Q: What stands out at this site on the HTH LytTR-type domain-containing protein from Coriobacteriales?

A: A tryptophan on one of the target's helices, with a broad ring system available for packing. All structures and binding effects discussed here are computed, not measured.

Q: We start from these sequences.

Target: MMMSTSHLTVQRGSALVRLPLASIIYLESQHHYLVIHTPSGAFRLREKISAYAARLAGEGFTRIHRYYVVNDAWVSRRSAAAVELTTGDQLPVGRRYRL

Starting minibinder, 64 residues: GPEEEEEEEEAERILAAAEQGDPFNEAVYLALLAKLASGRRLSRGQRRLFRFYSRQYERYYEVQ

Predicted starting complex, target first:
């Protein structure tokens, strides 16, 4: 599987941080925040997951749930009900997001 | 095995150079990410390098 060389620019406090898309494992909608999960930690933004799902759709990211977008590069197994990540985490697939 | 020893030695060499001021090497960082994403374990040296680079990565790409 080819890893993307593109970046996502996010605001963190007063600074902008560029994240390689390859470092993004999954996005999670959590309360008032979009959480970007990476192996080195999480980035929390006041953004909507729908906007990022649309932006990343051509970059190997898949919306699997109203609350989750996964990077296909980090997926080890997919079933109708769940996605397993190479990290060992498991995320649910929403009923309306099944393929 | 021989490949794992070569990877460990290379990672330790890169880390030592980075600690002495060598610039961030994005290609190396992306290769470590690819290995992690594939579910493979990083060697000890590769993990140390990855952590070092992850801290530098934020500084390298920070914009004021």

Every replacement is in the binder. With phenylalanine in place of Leu36, valine in place of Ala37 and valine in place of Tyr57, does it lose affinity?

A: Yes, predicted affinity falls sharply. Originally, the binder's helix 2 residues Leu36 and Ala37 rest on target Trp74, while its loop residue Tyr57 covers target Arg18, Leu19 and Pro20. The variant has no reliable placement, and either patch could be responsible.

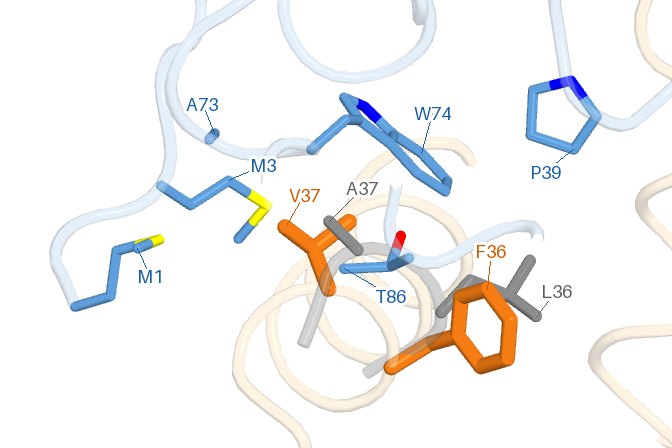
Replacements Phe36 and Val37 near target Pro39, Trp74 and Thr86, with old side chains gray, new ones orange and target residues blue. Only one of the repeated predictions is pictured each time, with dashes for its possible hydrogen bonds; only those that persist from model to model count as bonds in the text.

Q: Is complex formation favoured by arginine in place of Glu26, histidine in place of Phe50 and serine in place of Tyr57?

A: It is predicted to be strongly disfavoured. Glu26 in helix 2 normally hydrogen-bonds to target His7, and Phe50 in helix 3 lies against target Pro39. No convincing complex emerges, perhaps because hydrophobic surface is lost.

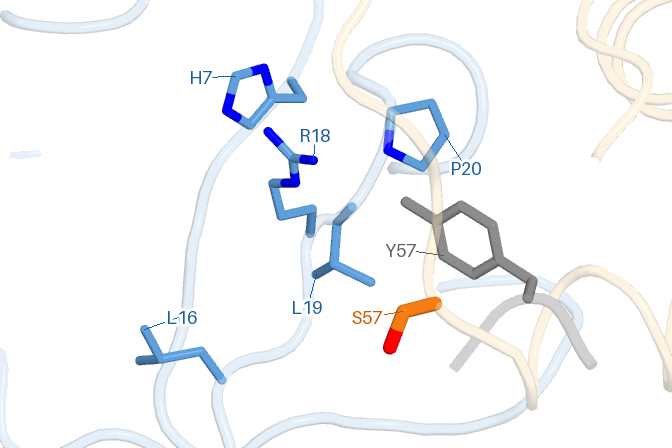
Serine in place of Tyr57, near target Arg18, Leu19 and Pro20.

Q: Which way does affinity shift with arginine in place of Leu33 and threonine in place of Gly39?

A: Steeply downward, by prediction. Leu33 in helix 2 nestles against target Ala22, Ser23 and Pro39, whereas the loop's Gly39 only grazes target Thr86. The variant's position is uncertain; burying a charge at 33 may be costly.

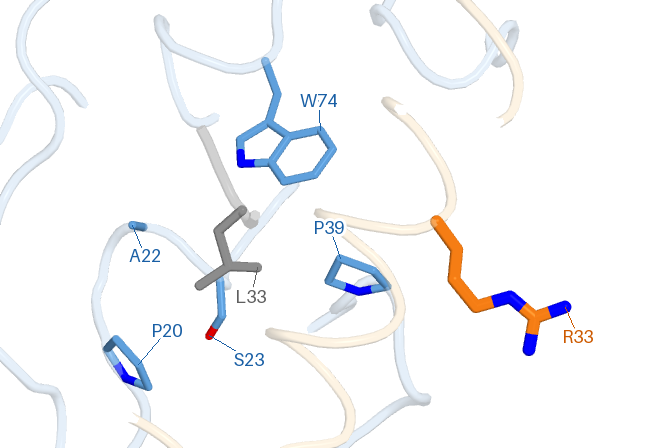
Arg33 near target Ala22, Ser23 and Pro39, overlaid on the earlier pose.

Q: Do histidine in place of Glu26 and tryptophan in place of Phe50 make the binder stickier?

A: No, it is expected to be far less sticky. Trp50 still meets target Pro39, but His26 loses the hydrogen bond to target His7. That loss or the bulkier ring could matter.

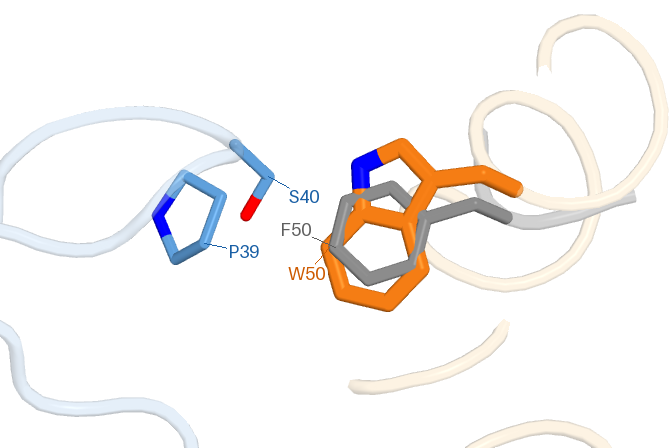
Tryptophan in place of Phe50, beside target Pro39 and Ser40.

Q: With glutamate in place of Leu30 and lysine in place of Phe50, would it lose grip?

A: Yes, the modelled grip loosens greatly. The original side chains cover target Pro20 and Pro39 respectively. Proline rings offer charges little compensation for shedding water, which may explain why no dependable pose appears.

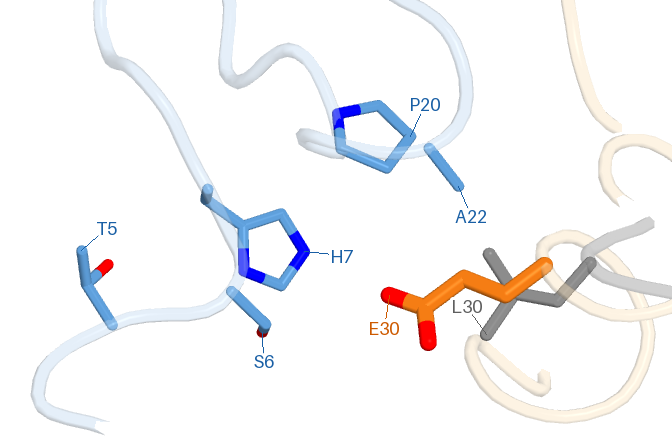
Glutamate in place of Leu30, near target His7, Pro20 and Ala22.

Q: Would you keep isoleucine in place of Leu30, threonine in place of Leu36 and methionine in place of Ala37?

A: Drop them; predicted binding suffers badly. Helix 2's contacts with target Pro20, Pro39 and Trp74 give way to an unresolved pose. Isoleucine and threonine branch near the backbone, which might disturb the helix or its fit.

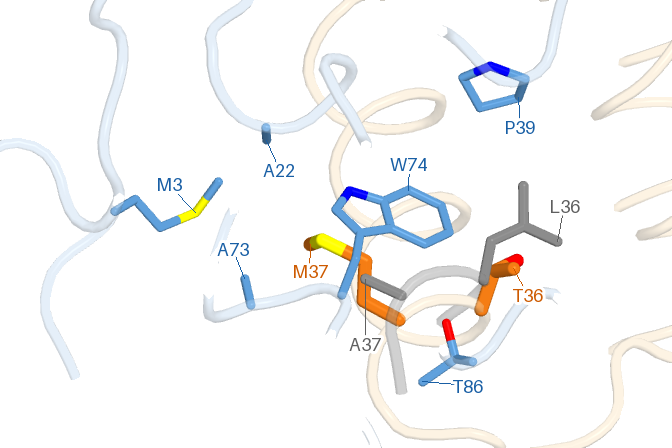
Replacements Thr36 and Met37 near target Pro39, Trp74 and Thr86.

Q: Does the variant with glutamine in place of Ala37 and arginine in place of Glu62 lose affinity?

A: No, predicted affinity is roughly preserved. Gln37 retains the packing on target Trp74 and the backbone hydrogen bond to target Thr86, adding a bond to target Ala22's backbone. Loop position 62 touches target Ala15 with either charge. Without a gain, the start remains the working design.

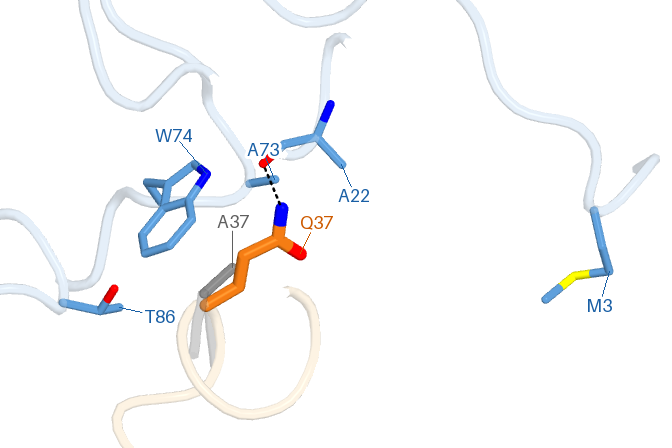
Glutamine in place of Ala37, near target Ala22, Trp74 and Thr86.

Q: Is complex formation favoured by proline in place of Glu58 and glutamate in place of Arg59?

A: Favoured, the predictions say, and this becomes the working design. Loop position 58 gives up a salt bridge to target Arg12 and merely brushes target Val17 and Arg18, while 59 gains packing on Val17. The binder shifts, and its Tyr57 leaves target Leu19. Proline may usefully stiffen the loop, but neither replacement is isolated.

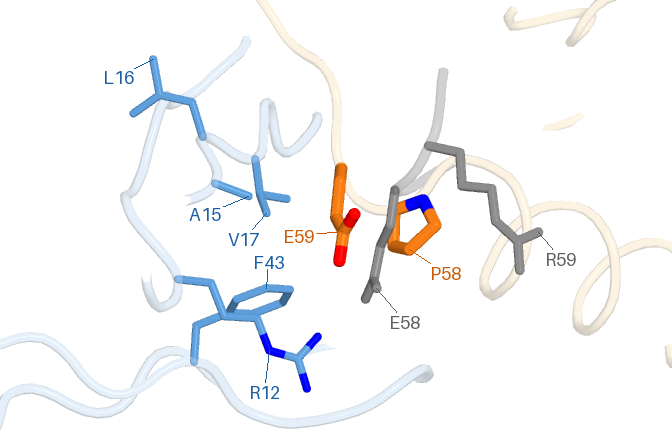
Replacements Pro58 and Glu59 near target Arg12, Val17 and Phe43.

Q: Predict the shift in affinity with tyrosine in place of Leu33, methionine in place of Ala37 and aspartate in place of Glu59.

A: Affinity likely drops a long way. No trustworthy pose remains. Larger side chains may crowd target Ala22 and Trp74, and the shorter aspartate may miss target Val17.

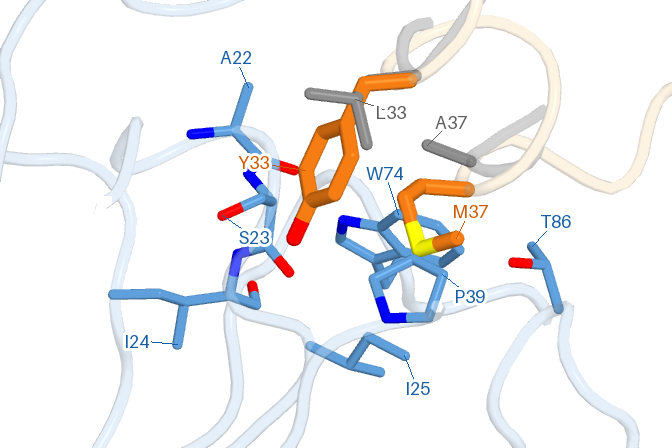
Tyr33 and Met37 near target Ala22, Pro39 and Trp74, overlaid on the earlier pose.

Q: Are tyrosine in place of Ser38 and aspartate in place of Tyr61 likely to make it stickier?

A: No, the prediction is much less sticky, with no clear docking position. Ser38 in helix 2 only skims target Thr86, and the loop's Tyr61 now only skims target Ala15 and Leu16. Such light contacts don't explain the drop.

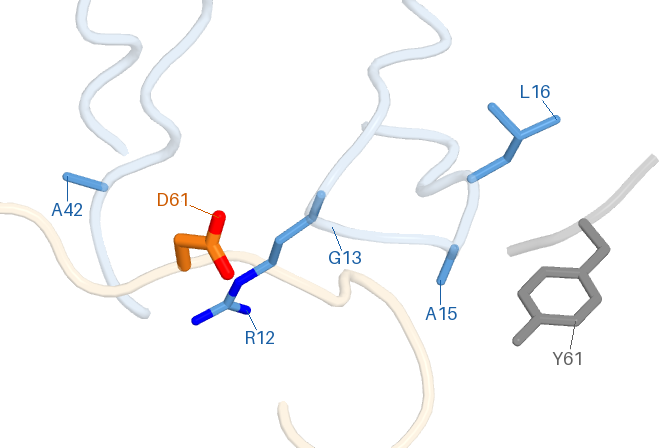
Asp61 near target Arg12, Ala15 and Leu16, overlaid on the earlier pose.

Q: Would it lose grip with glutamate in place of Ala34 and glycine in place of both Ala37 and Ser38?

A: Yes, its predicted grip weakens severely. Position 34 loses target Met3, and 37 loses target Trp74 while keeping its backbone bond. The binder moves, and its Val63 gains packing on target Leu16 and Arg18. Adjacent glycines may also destabilise helix 2.

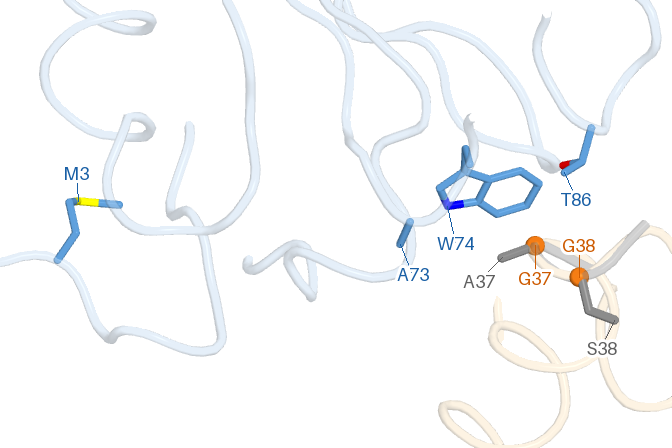
Replacements Gly37 and Gly38 near target Trp74 and Thr86.

Q: Keep or drop glycine in place of Leu33 and tryptophan in place of Tyr60?

A: Drop them; computed binding is far poorer, and the placement is doubtful. Glycine has no side chain to cover target Ala22, Ser23 and Pro39. The loop's Tyr60 hardly meets target Leu16 and Val17, so tryptophan's role is unclear.

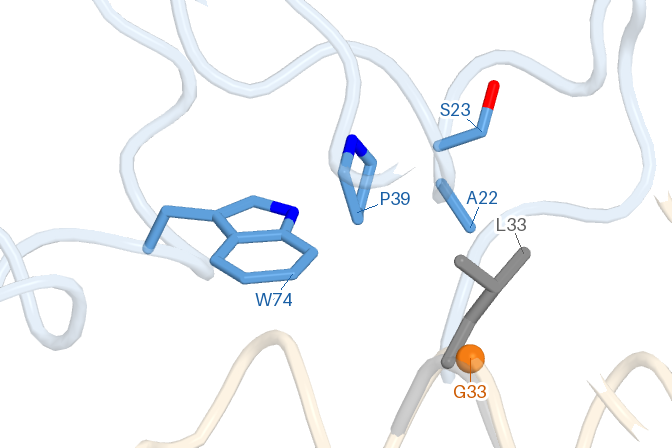
Gly33 near target Ala22, Ser23 and Pro39, overlaid on the earlier pose.

Q: Is affinity lost with isoleucine in place of Glu26, phenylalanine in place of Leu30 and histidine in place of Leu33?

A: Yes, a large loss is predicted, without a credible pose. Isoleucine's side chain cannot hydrogen-bond to target His7, and two rigid rings may fit poorly around target Pro20 and Ala22.

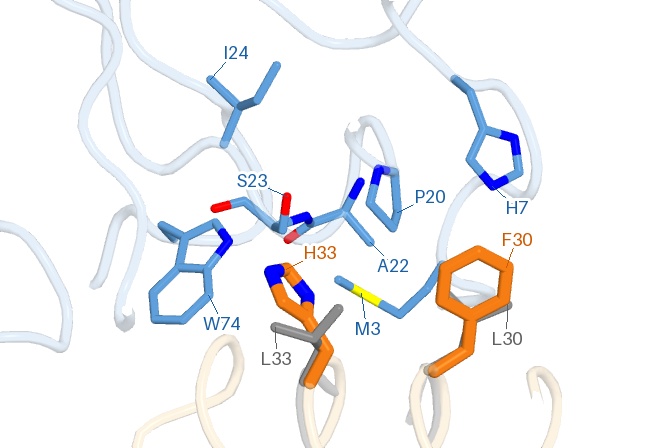
Phe30 and His33 near target Pro20, Ala22 and Ser23, overlaid on the earlier pose.

Q: Is complex formation favoured by arginine in place of Gly39, threonine in place of Ser54 and phenylalanine in place of Tyr60?

A: It is heavily disfavoured in the predictions. Arg39 gains a salt bridge to target Glu84 and hydrogen bonds to target Ser76, Leu85 and Thr86. Thr54 in helix 3 presses on target Ser40, and Phe60 makes no lasting contact. However, the binder shifts and its Leu33 leaves target Pro39, so the new bonds may come at the expense of central packing.

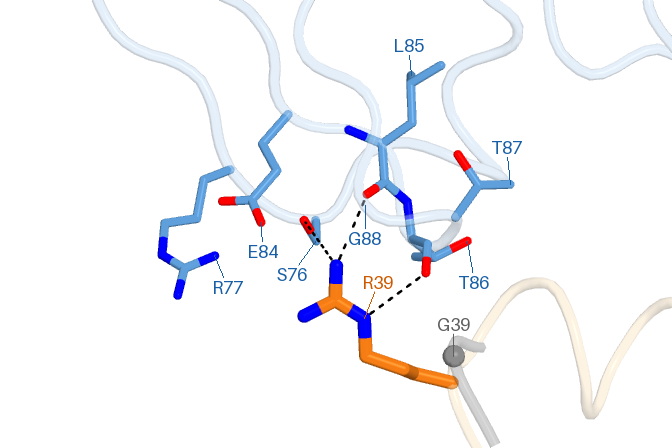
Arginine in place of Gly39, near target Ser76, Glu84 and Thr86.

Q: Where does affinity go with valine in place of Leu33, glutamine in place of Leu36 and phenylalanine in place of Tyr57?

A: Upward, by prediction, making this the working design. Val33 keeps only target Ser23. Gln36 leaves target Pro39 but stays on Trp74 and adds a backbone hydrogen bond to target Thr86. Phe57 packs against target Leu19, Ser40 and Phe43, where tyrosine had no stable contact; shedding the hydroxyl may ease burial. The binder resettles, its Tyr29 and Ser54 both hydrogen-bonding to target Ser40. No single replacement can take the credit.

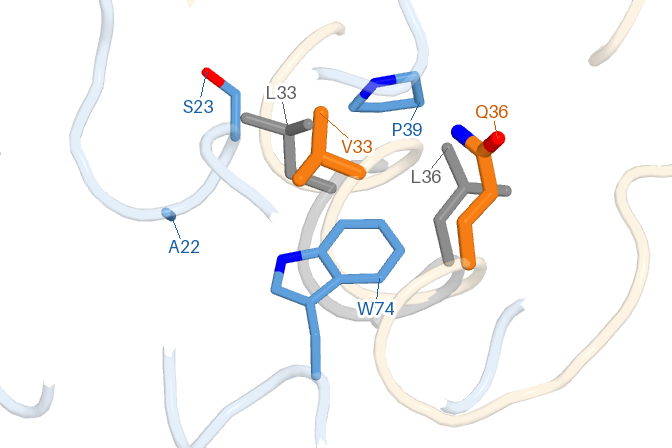
Replacements Val33 and Gln36 near target Ser23, Pro39 and Trp74.

Q: Do arginine in place of Glu6, glutamine in place of Ser38 and isoleucine in place of Val63 make it stickier?

A: Yes, likely stickier, so all three join the working design. Position 6 in helix 1 still lacks steady contact, and 38 still grazes target Thr86. Ile63 keeps valine's packing on target Leu16, adds a backbone-to-backbone bond there and reaches target Arg18, plausibly anchoring the tail. The binder's Phe57 and Pro58 gain target Thr38 and Phe43 respectively, while its Glu26 releases target His7.

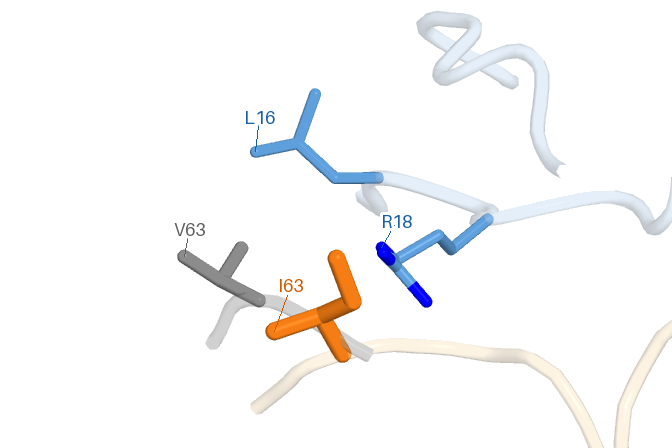
Isoleucine in place of Val63, beside target Leu16 and Arg18.

Q: Which design is best overall?

A: That one, predicted to bind far better than the start, with a confidently modelled interface. It carries Arg6, Val33, Gln36, Gln38, Phe57, Pro58, Glu59 and Ile63.

Final sequence: GPEEEREEEEAERILAAAEQGDPFNEAVYLALVAKQAQGRRLSRGQRRLFRFYSRQFPEYYEIQ

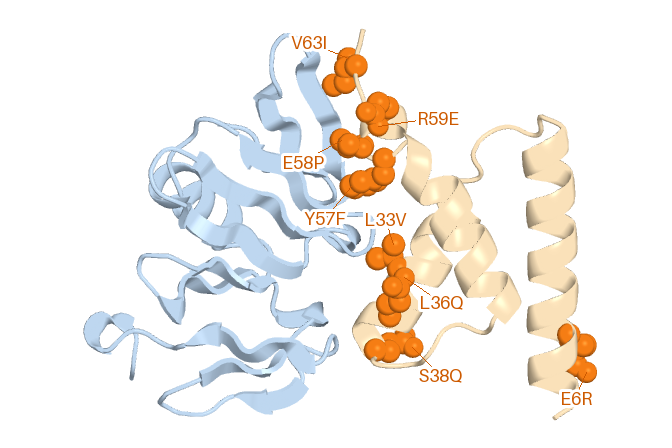
The final complex, target pale blue and binder pale orange, with side chains differing from the start as orange spheres.

Q: What does this target want from a binder?

A: The predictions favour two patches. In helix 2, they favour leucine at 30 on target Pro20, a modest aliphatic residue at 33 by target Pro39 and Trp74, and glutamine at 36 with alanine or glutamine at 37 against Trp74, their backbones bonding to target Thr86.

In the tail, they favour phenylalanine at 57 on target Leu19, proline at 58 by target Val17 and Phe43, and tyrosine at 61 and isoleucine at 63 pairing backbones with target Arg18 and Leu16. The binder's Glu62 forms a salt bridge with target Arg12. Between the patches, its Phe50 covers target Pro39, while its Tyr29 and Ser54 offer hydroxyls to target Ser40.

The predictions discourage charges at 30, 33 or 50, rings or glycine at 33, small residues at 57, and peripheral bonds bought with central packing. Since replacements always come in groups, each preference is an inference.